# Mutating a minibinder against a biotin/lipoyl attachment domain-containing protein

A phenylalanine on a target helix stood out at the binding site, surrounded by side chains of an 80-residue, four-helix minibinder. The target was a biotin/lipoyl attachment domain-containing protein from Archaeoglobaceae. All structures and effects reported here were computed, not measured.

Target sequence: MKYKVKVGDNEYEVEVSEISPMKFEVSVNGKKAVIEILEEEFKRIFKEVKAPSAEVEVKEIPKVEKAVAEGKEIKAEMSGTIVKVLVKEGDEVKSGQPVLILEAMKMENEVTSPFSGVVKEVRVKEGDRVSAGQTLVVIG

Starting binder: SRLRALRKVYAVTRYVYSRFGKAEIADMYLKSLARASDDDLREKMRDVQRDAVDFLKKKGDEYLQAIVPGMFRAAFEDLN

Predicted structure:
């Protein structure tokens, strides 16, 4: 498909073509690129959703090396606006303890720490808009 | 079909968030959408698109802001 879009002060002529379910060719002002995501990644994640039963063939421990900066990260589960920050650097928190309040989906939600530890970093302040997956607080 | 739409949403979100080291967000969205009822799926896909666009605006990535609408439109068309 082909369309024009204005982003900031720039206008872009865009063409998006599906080559396969997980592969797209895009053209922006005539400059082409290919976007491809491996089907195996989709199947792995989707398989986790479909197998709710106890009969799980856990053959392997998927070893996911995580590129953590310096500790355990508390991330936003959805986009929204920070209403209140309940902790500061140096505070001790317990697993399940609220660390901030996030307005999302037209309601205020408590964001809790899944970890016990000491707050190493607070990366947001009241009034900040945050995105799903954005790191909000780091626990050490 | 539902399954084709999910593949495309995963492809676009994986592409977007991976460029900023946040590929796990795409995995989270796929799991959430896969559990959604047929009645809720289209609305939840709109939420996912809005989240991605808001994220890209915050990052200032005009290129991705330009291409994401077309990729999501392809996914929504699979629901028809």
């Amino acid at each position: 498909m082909k369309y024009k879009v204005k982003v900031g002060d720039n206008e872009y002529e865009v063409e998006v073509s599906e080559i396969s379910p997980m592969k797209f060719e895009v053209s922006v002002n005539g400059k082409k690129a290919v976007i491809e995501i491996l089907e195996e990644e989709f199947k792995r994640i989707f398989k986790e959703v479909k197998a709710p039963s106890a009969e799980v063939e856990v053959k392997e421990i998927p070893k996911v090396e995580k590129a953590v900066a310096e500790g355990k990260e508390i991330k936003a589960e959805m986009s929204g606006t920070i209403v209140k920050v309940l902790v500061k650097e140096g505070d001790e928190v317990k697993s399940g303890q609220p660390v901030l309040i996030l307005e999302a989906m037209k309601m205020e939600n408590e964001v809790t720490s899944p970890f016990s530890g000491v707050v190493k970093e607070v990366r947001v302040k009241e009034g900040d808009r945050v995105s799903a997956g954005q790191t909000l607080v780091v626990i050490g | 079909s539902r399954l084709r739409a999910l593949r495309k949403v995963y492809a676009v979100t994986r592409y977007v968030y991976s460029r900023f080291g946040k590929a796990e967000i795409a995995d989270m969205y796929l799991k959430s959408l896969a559990r959604a009822s047929d009645d809720d799926l289209r609305e939840k896909m709109r939420d996912v698109q809005r989240d991605a666009v808001d994220f890209l605006k915050k990052k200032g990535d005009e290129y991705l802001q330009a291409i994401v609408p077309g990729m999501f439109r392809a996914a929504f068309e699979d629901l028809n």

Each step mutated the working design, the best binder up to that point, and was compared with it.

## Step 1. Arg14Tyr/Ile25Met/Leu30Asp

Predicted binding worsened with Arg14Tyr/Ile25Met/Leu30Asp, and no reliable pose emerged. Binder Arg14 had formed a salt bridge with target Glu41, while Leu30 had rested against target Phe42 and Ile45. Losing that bridge or placing a charge in this hydrophobic patch may have been responsible.

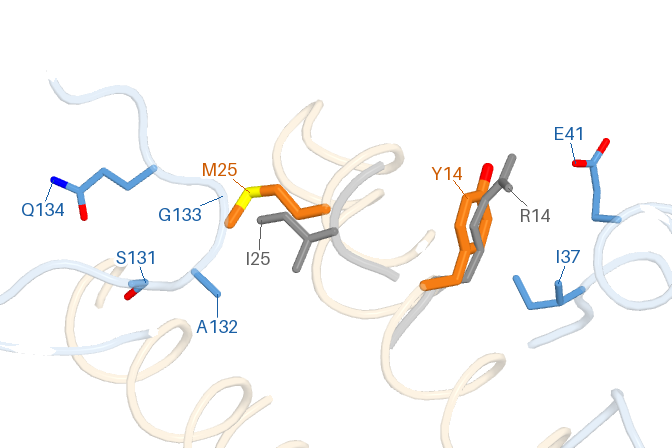
Arg14Tyr and Ile25Met overlaid on the earlier pose near target Ile37 and Glu41, with old side chains gray, new ones orange and target residues blue. Only one of the repeated predictions is pictured each time, with dashes for its possible hydrogen bonds; some don't hold up in repeat predictions, and the text doesn't count them.

## Step 2. Arg7Gln/Phe55His

With Arg7Gln/Phe55His, the target was expected to be held about equally tightly. Gln7 still touched target Pro21, Met22 and Phe42 but lost the salt bridge to Glu39, which therefore seemed dispensable. Binder position 55 made no lasting contact. Neither mutation was kept.

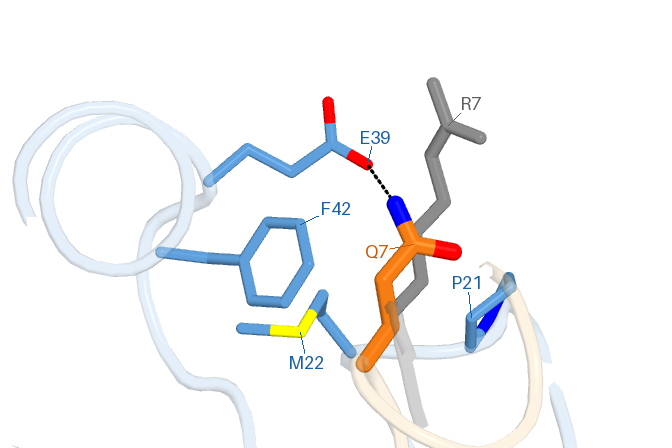
Arg7Gln with target Pro21, Met22, Glu39 and Phe42.

## Step 3. Leu30Phe/Tyr63Glu/Glu77Asp

The Leu30Phe/Tyr63Glu/Glu77Asp variant was predicted to be beneficial and became the working design. In a shifted pose, the larger Phe30 reached target Phe46 and Val49 as well as Phe42 and Ile45. Glu63 gained a salt bridge to target Lys31, and Asp77 a hydrogen bond to target Tyr3. Any of these could have contributed.

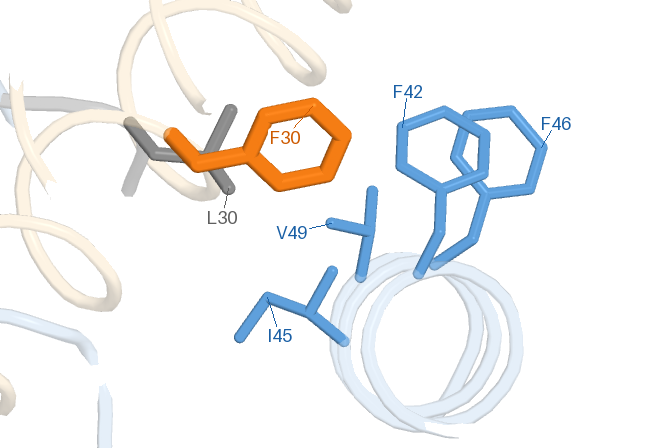
Leu30Phe with target Phe42, Ile45, Phe46 and Val49.

## Step 4. Glu24His/Pro69Lys

Glu24His/Pro69Lys was evaluated as favorable for modelled binding and was carried forward. The pose moved again. His24 met target Glu77, which the like-charged glutamate had not engaged. Lys69 kept proline's contact with target Val5 and added a hydrogen bond to the Lys6 backbone.

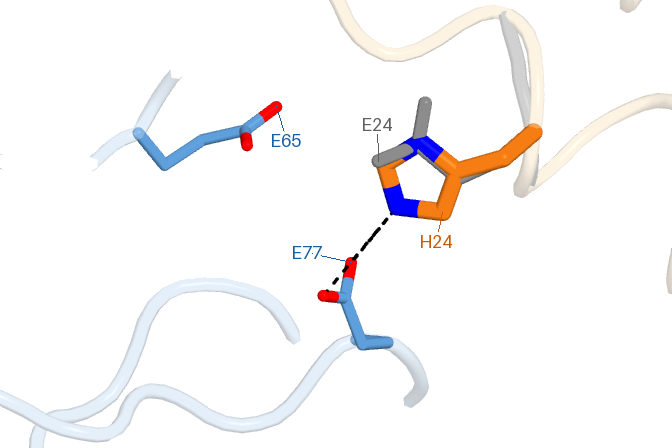
Glu24His with target Glu65 and Glu77, the old binder overlaid on the new pose.

## Step 5. Ser32Gly/Gly70Asp

Predicted binding worsened sharply with Ser32Gly/Gly70Asp. Gly32 only grazed target Met105, against which serine had rested. Asp70 hydrogen-bonded to the target's Val16 backbone but pressed a carboxylate against Val14 and Val16, probably a poor fit where glycine had left room.

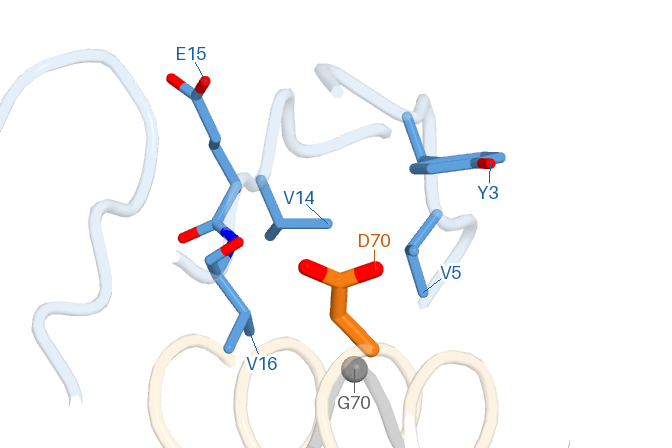
Gly70Asp with target Tyr3, Val5, Val14 and Val16.

## Step 6. Ile25Lys/Ile67Met

Ile25Lys/Ile67Met was expected to leave the target about as tightly held, and was not adopted. Met67 covered target Val26 and Val28 as isoleucine had, suggesting that either hydrophobic shape served. Lys25 only brushed target Glu77 and Met78.

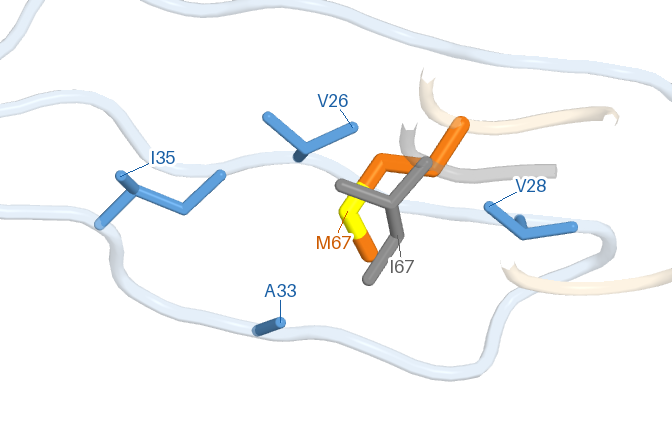
Ile67Met with target Val26, Val28, Ala33 and Ile35.

## Step 7. Ala11Ile/Lys44Leu

The computed verdict on Ala11Ile/Lys44Leu was beneficial, and both mutations entered the working design. Alanine had touched target Phe24 and Ile37; Ile11 also reached Met22, Ile35 and Glu36, apparently filling a largely hydrophobic hollow. Leu44 gave up a hydrogen bond to the target's Met105 backbone but stayed against that nonpolar residue.

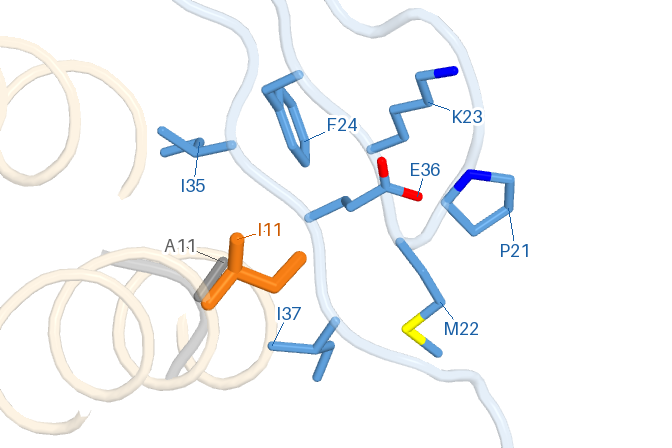
Ala11Ile with target Met22, Phe24, Ile35, Glu36 and Ile37.

## Step 8. Ile11Thr/Lys22Glu/Phe30Trp

For Ile11Thr/Lys22Glu/Phe30Trp, the predicted effect on binding was unfavorable. The smaller, more polar Thr11 lost target Met22. Trp30 retained only Phe46 on the target helix, perhaps because its ring was too bulky. Binder position 22 stayed clear of the target.

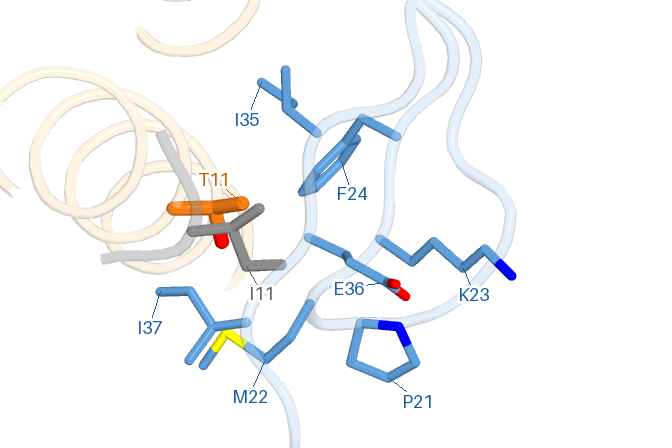
Ile11Thr with target Met22, Phe24, Ile35 and Ile37.

## Step 9. Ile11Leu/Phe30Tyr

Modelled binding worsened with Ile11Leu/Phe30Tyr. Although both mutations were conservative, Leu11 lost target Ile35 and Tyr30 lost target Phe46. Side-chain branching at the first position, or the added hydroxyl at the second, may have disturbed a close fit.

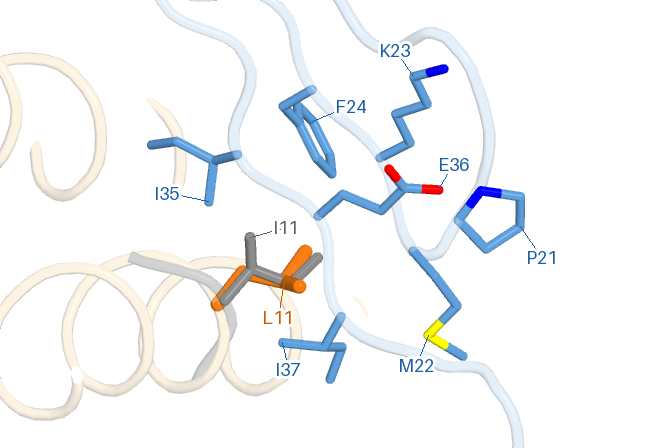
Ile11Leu with target Met22, Phe24, Ile35 and Ile37.

## Step 10. Tyr10Ile/Ala66Trp

With Tyr10Ile/Ala66Trp, the target was expected to be held far more weakly, and the binder could not be placed with confidence. Tyr10 had spanned target Ile37, Phe42 and Ile45, while Ala66 had fitted against target Tyr12 and Val28. Isoleucine may have left a gap, or tryptophan caused a clash.

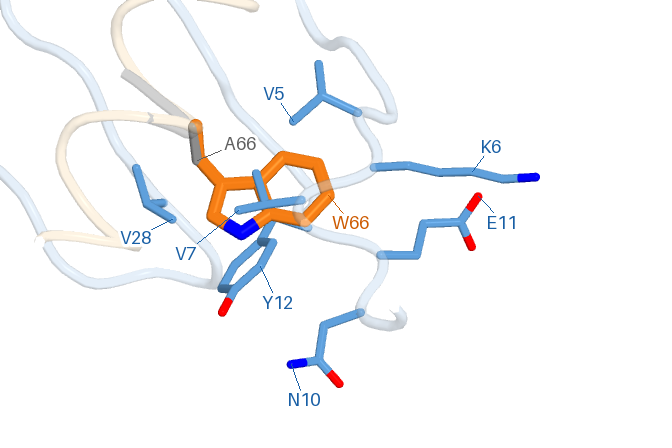
Ala66Trp overlaid on the earlier pose near target Val7, Tyr12 and Val28.

## Step 11. Lys22Leu/Lys31Arg/Leu44Lys

The Lys22Leu/Lys31Arg/Leu44Lys variant was predicted to be detrimental. Arg31 preserved the contacts with target Ile45 and Val49 and the salt bridge to Glu48, and Leu22 made no stable contact. The restored Lys44 no longer engaged target Met105, a plausible but unisolated cause.

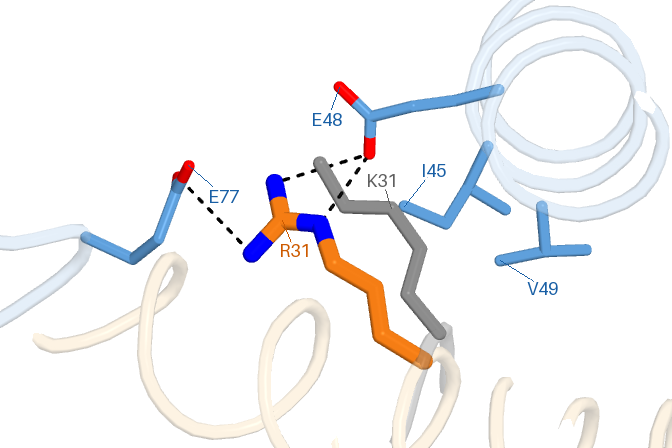
Lys31Arg with target Ile45, Glu48 and Val49.

## Step 12. Arg50Met/Glu62Asp

Arg50Met/Glu62Asp was judged neutral for predicted binding and was set aside. Met50 removed a positive charge near target Arg129, while the shorter Asp62 lost hydrogen bonds to target Asn10 and Tyr12. These effects may have cancelled, or both been small.

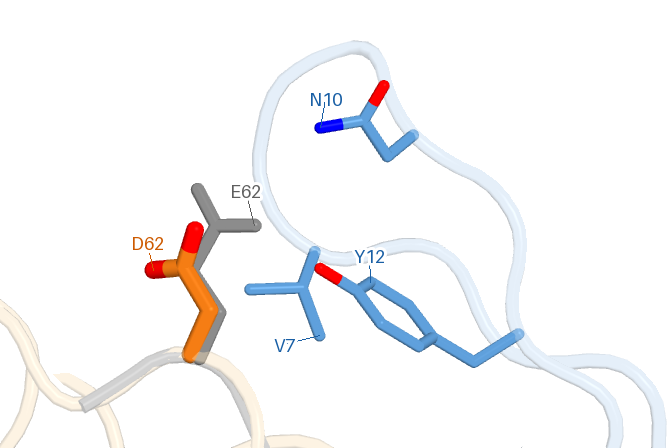
Glu62Asp with target Val7, Asn10 and Tyr12.

## Step 13. Tyr15Phe/Glu63Gln/Ala74Glu

Computed binding held steady with Tyr15Phe/Glu63Gln/Ala74Glu, which was not retained. Phe15 kept its contact with target Ile35 without the hydroxyl. Gln63 lost the salt bridge to target Lys31, whereas Glu74 reached target Met1 and Val16 and hydrogen-bonded to Tyr3, possibly compensating.

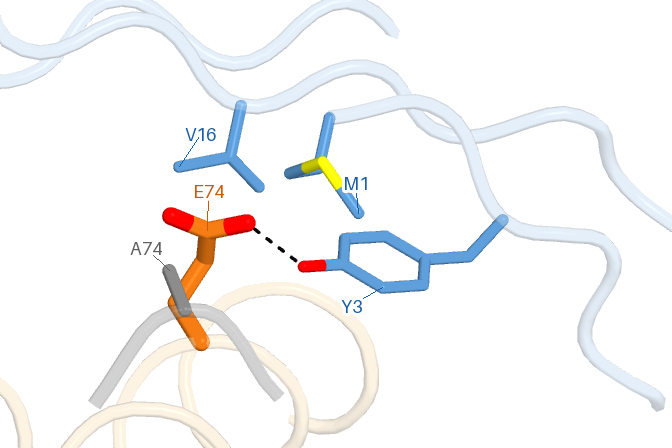
Ala74Glu with target Met1, Tyr3 and Val16.

## Step 14. Arg7Tyr/Ile25Tyr/Gly70Met

Adopting Arg7Tyr/Ile25Tyr/Gly70Met was expected to weaken the hold on the target greatly. Tyr7 exchanged target Met22 for Phe46, and Tyr25 leaned on target Glu77. Met70 contacted target Met1, Tyr3, Val14 and Val16, but binder helix 1 lost contacts with target Phe42 and Ile35. Together with step 5, this suggested that position 70 had little room, whatever the polarity.

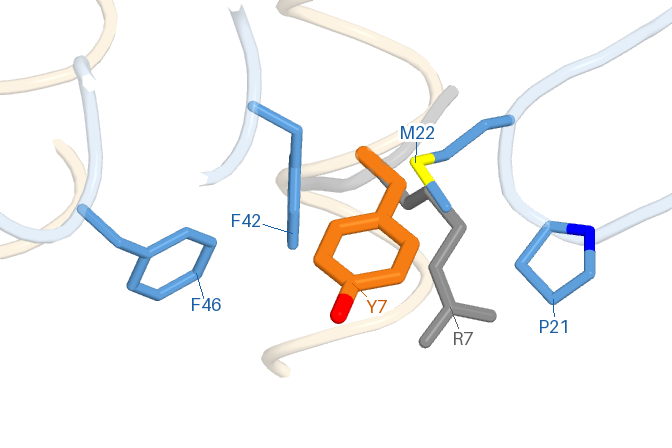
Arg7Tyr with target Pro21, Met22, Phe42 and Phe46.

## Step 15. Ile11Glu/Asp51Gln

The modelled verdict on Ile11Glu/Asp51Gln was strongly detrimental. The pose shifted, and Glu11 lost target Ile35 and Glu36 while bringing a charge into the hydrophobic hollow. Gln51 forfeited aspartate's hydrogen bonds to target Ser79, including one to its backbone. Either change could have been costly.

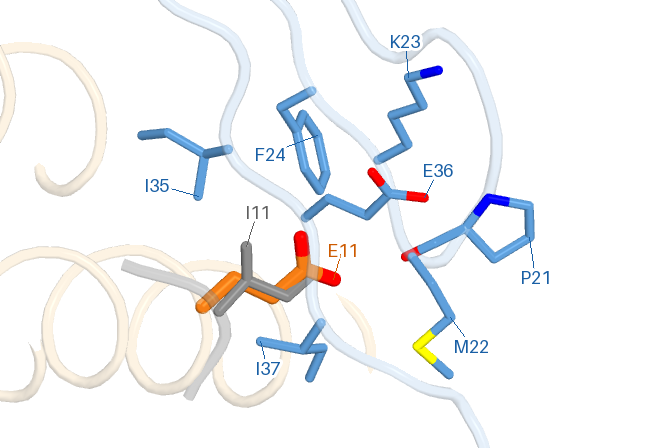
Ile11Glu with target Met22, Phe24, Ile35 and Ile37.

## Step 16. Leu33Val/Asp40Trp/Glu62Val

Leu33Val/Asp40Trp/Glu62Val was evaluated as unfavorable for predicted binding. Val33 left target Met105 for Phe46, and Trp40 traded a salt bridge with target Lys106 for contact with Met107. Val62 could not hydrogen-bond to target Asn10 or Tyr12. Binder Phe30 also lost target Phe42 and Ile45, so the new nonpolar contacts apparently fell short of replacing the old interactions.

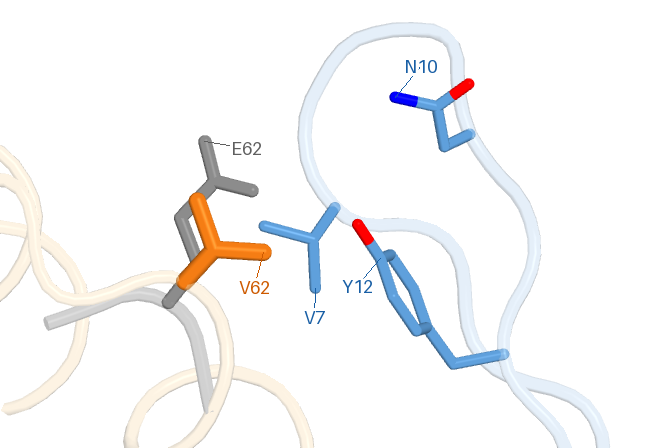
Glu62Val with target Val7, Asn10 and Tyr12.

## The final design and the target's preferences

The best design came from step 7 and carried Ala11Ile/Glu24His/Leu30Phe/Lys44Leu/Tyr63Glu/Pro69Lys/Glu77Asp. It was predicted to bind far better than the starting binder, with a confidently modelled interface.

Final binder: SRLRALRKVYIVTRYVYSRFGKAHIADMYFKSLARASDDDLRELMRDVQRDAVDFLKKKGDEELQAIVKGMFRAAFDDLN

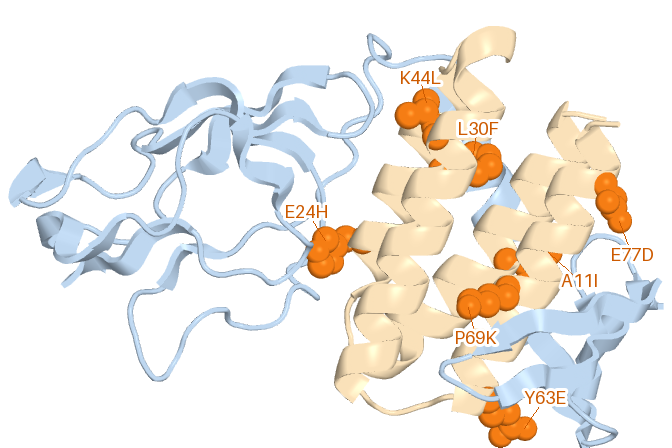
The final complex, with the target pale blue, the binder pale orange and side chains differing from the start as orange spheres.

Because mutations always came in groups, individual preferences remained inferences. The predictions favored closely fitted hydrophobic residues on the binder: Ile11 against target Met22, Phe24, Ile35 and Ile37; Phe30 and Tyr10 against the target helix bearing Phe42 and Ile45; and Leu33 and Leu44 beside target Met105. Binder helix 4 appeared to need small residues at positions 66 and 70, while position 67 accepted isoleucine or methionine.

Around these, the favored design paired binder Asp51 with target Ser79, Asp40 with Lys106, His24 with Glu77, Asp77 with Tyr3, and Lys69 with the Lys6 backbone. Polar contacts from binder positions 7, 62 and 63 looked more expendable. The predictions argued against charge at binder positions 11 and 30, even close substitutes for Ile11 and Phe30, and added bulk where helix 4 lay against the target's strands.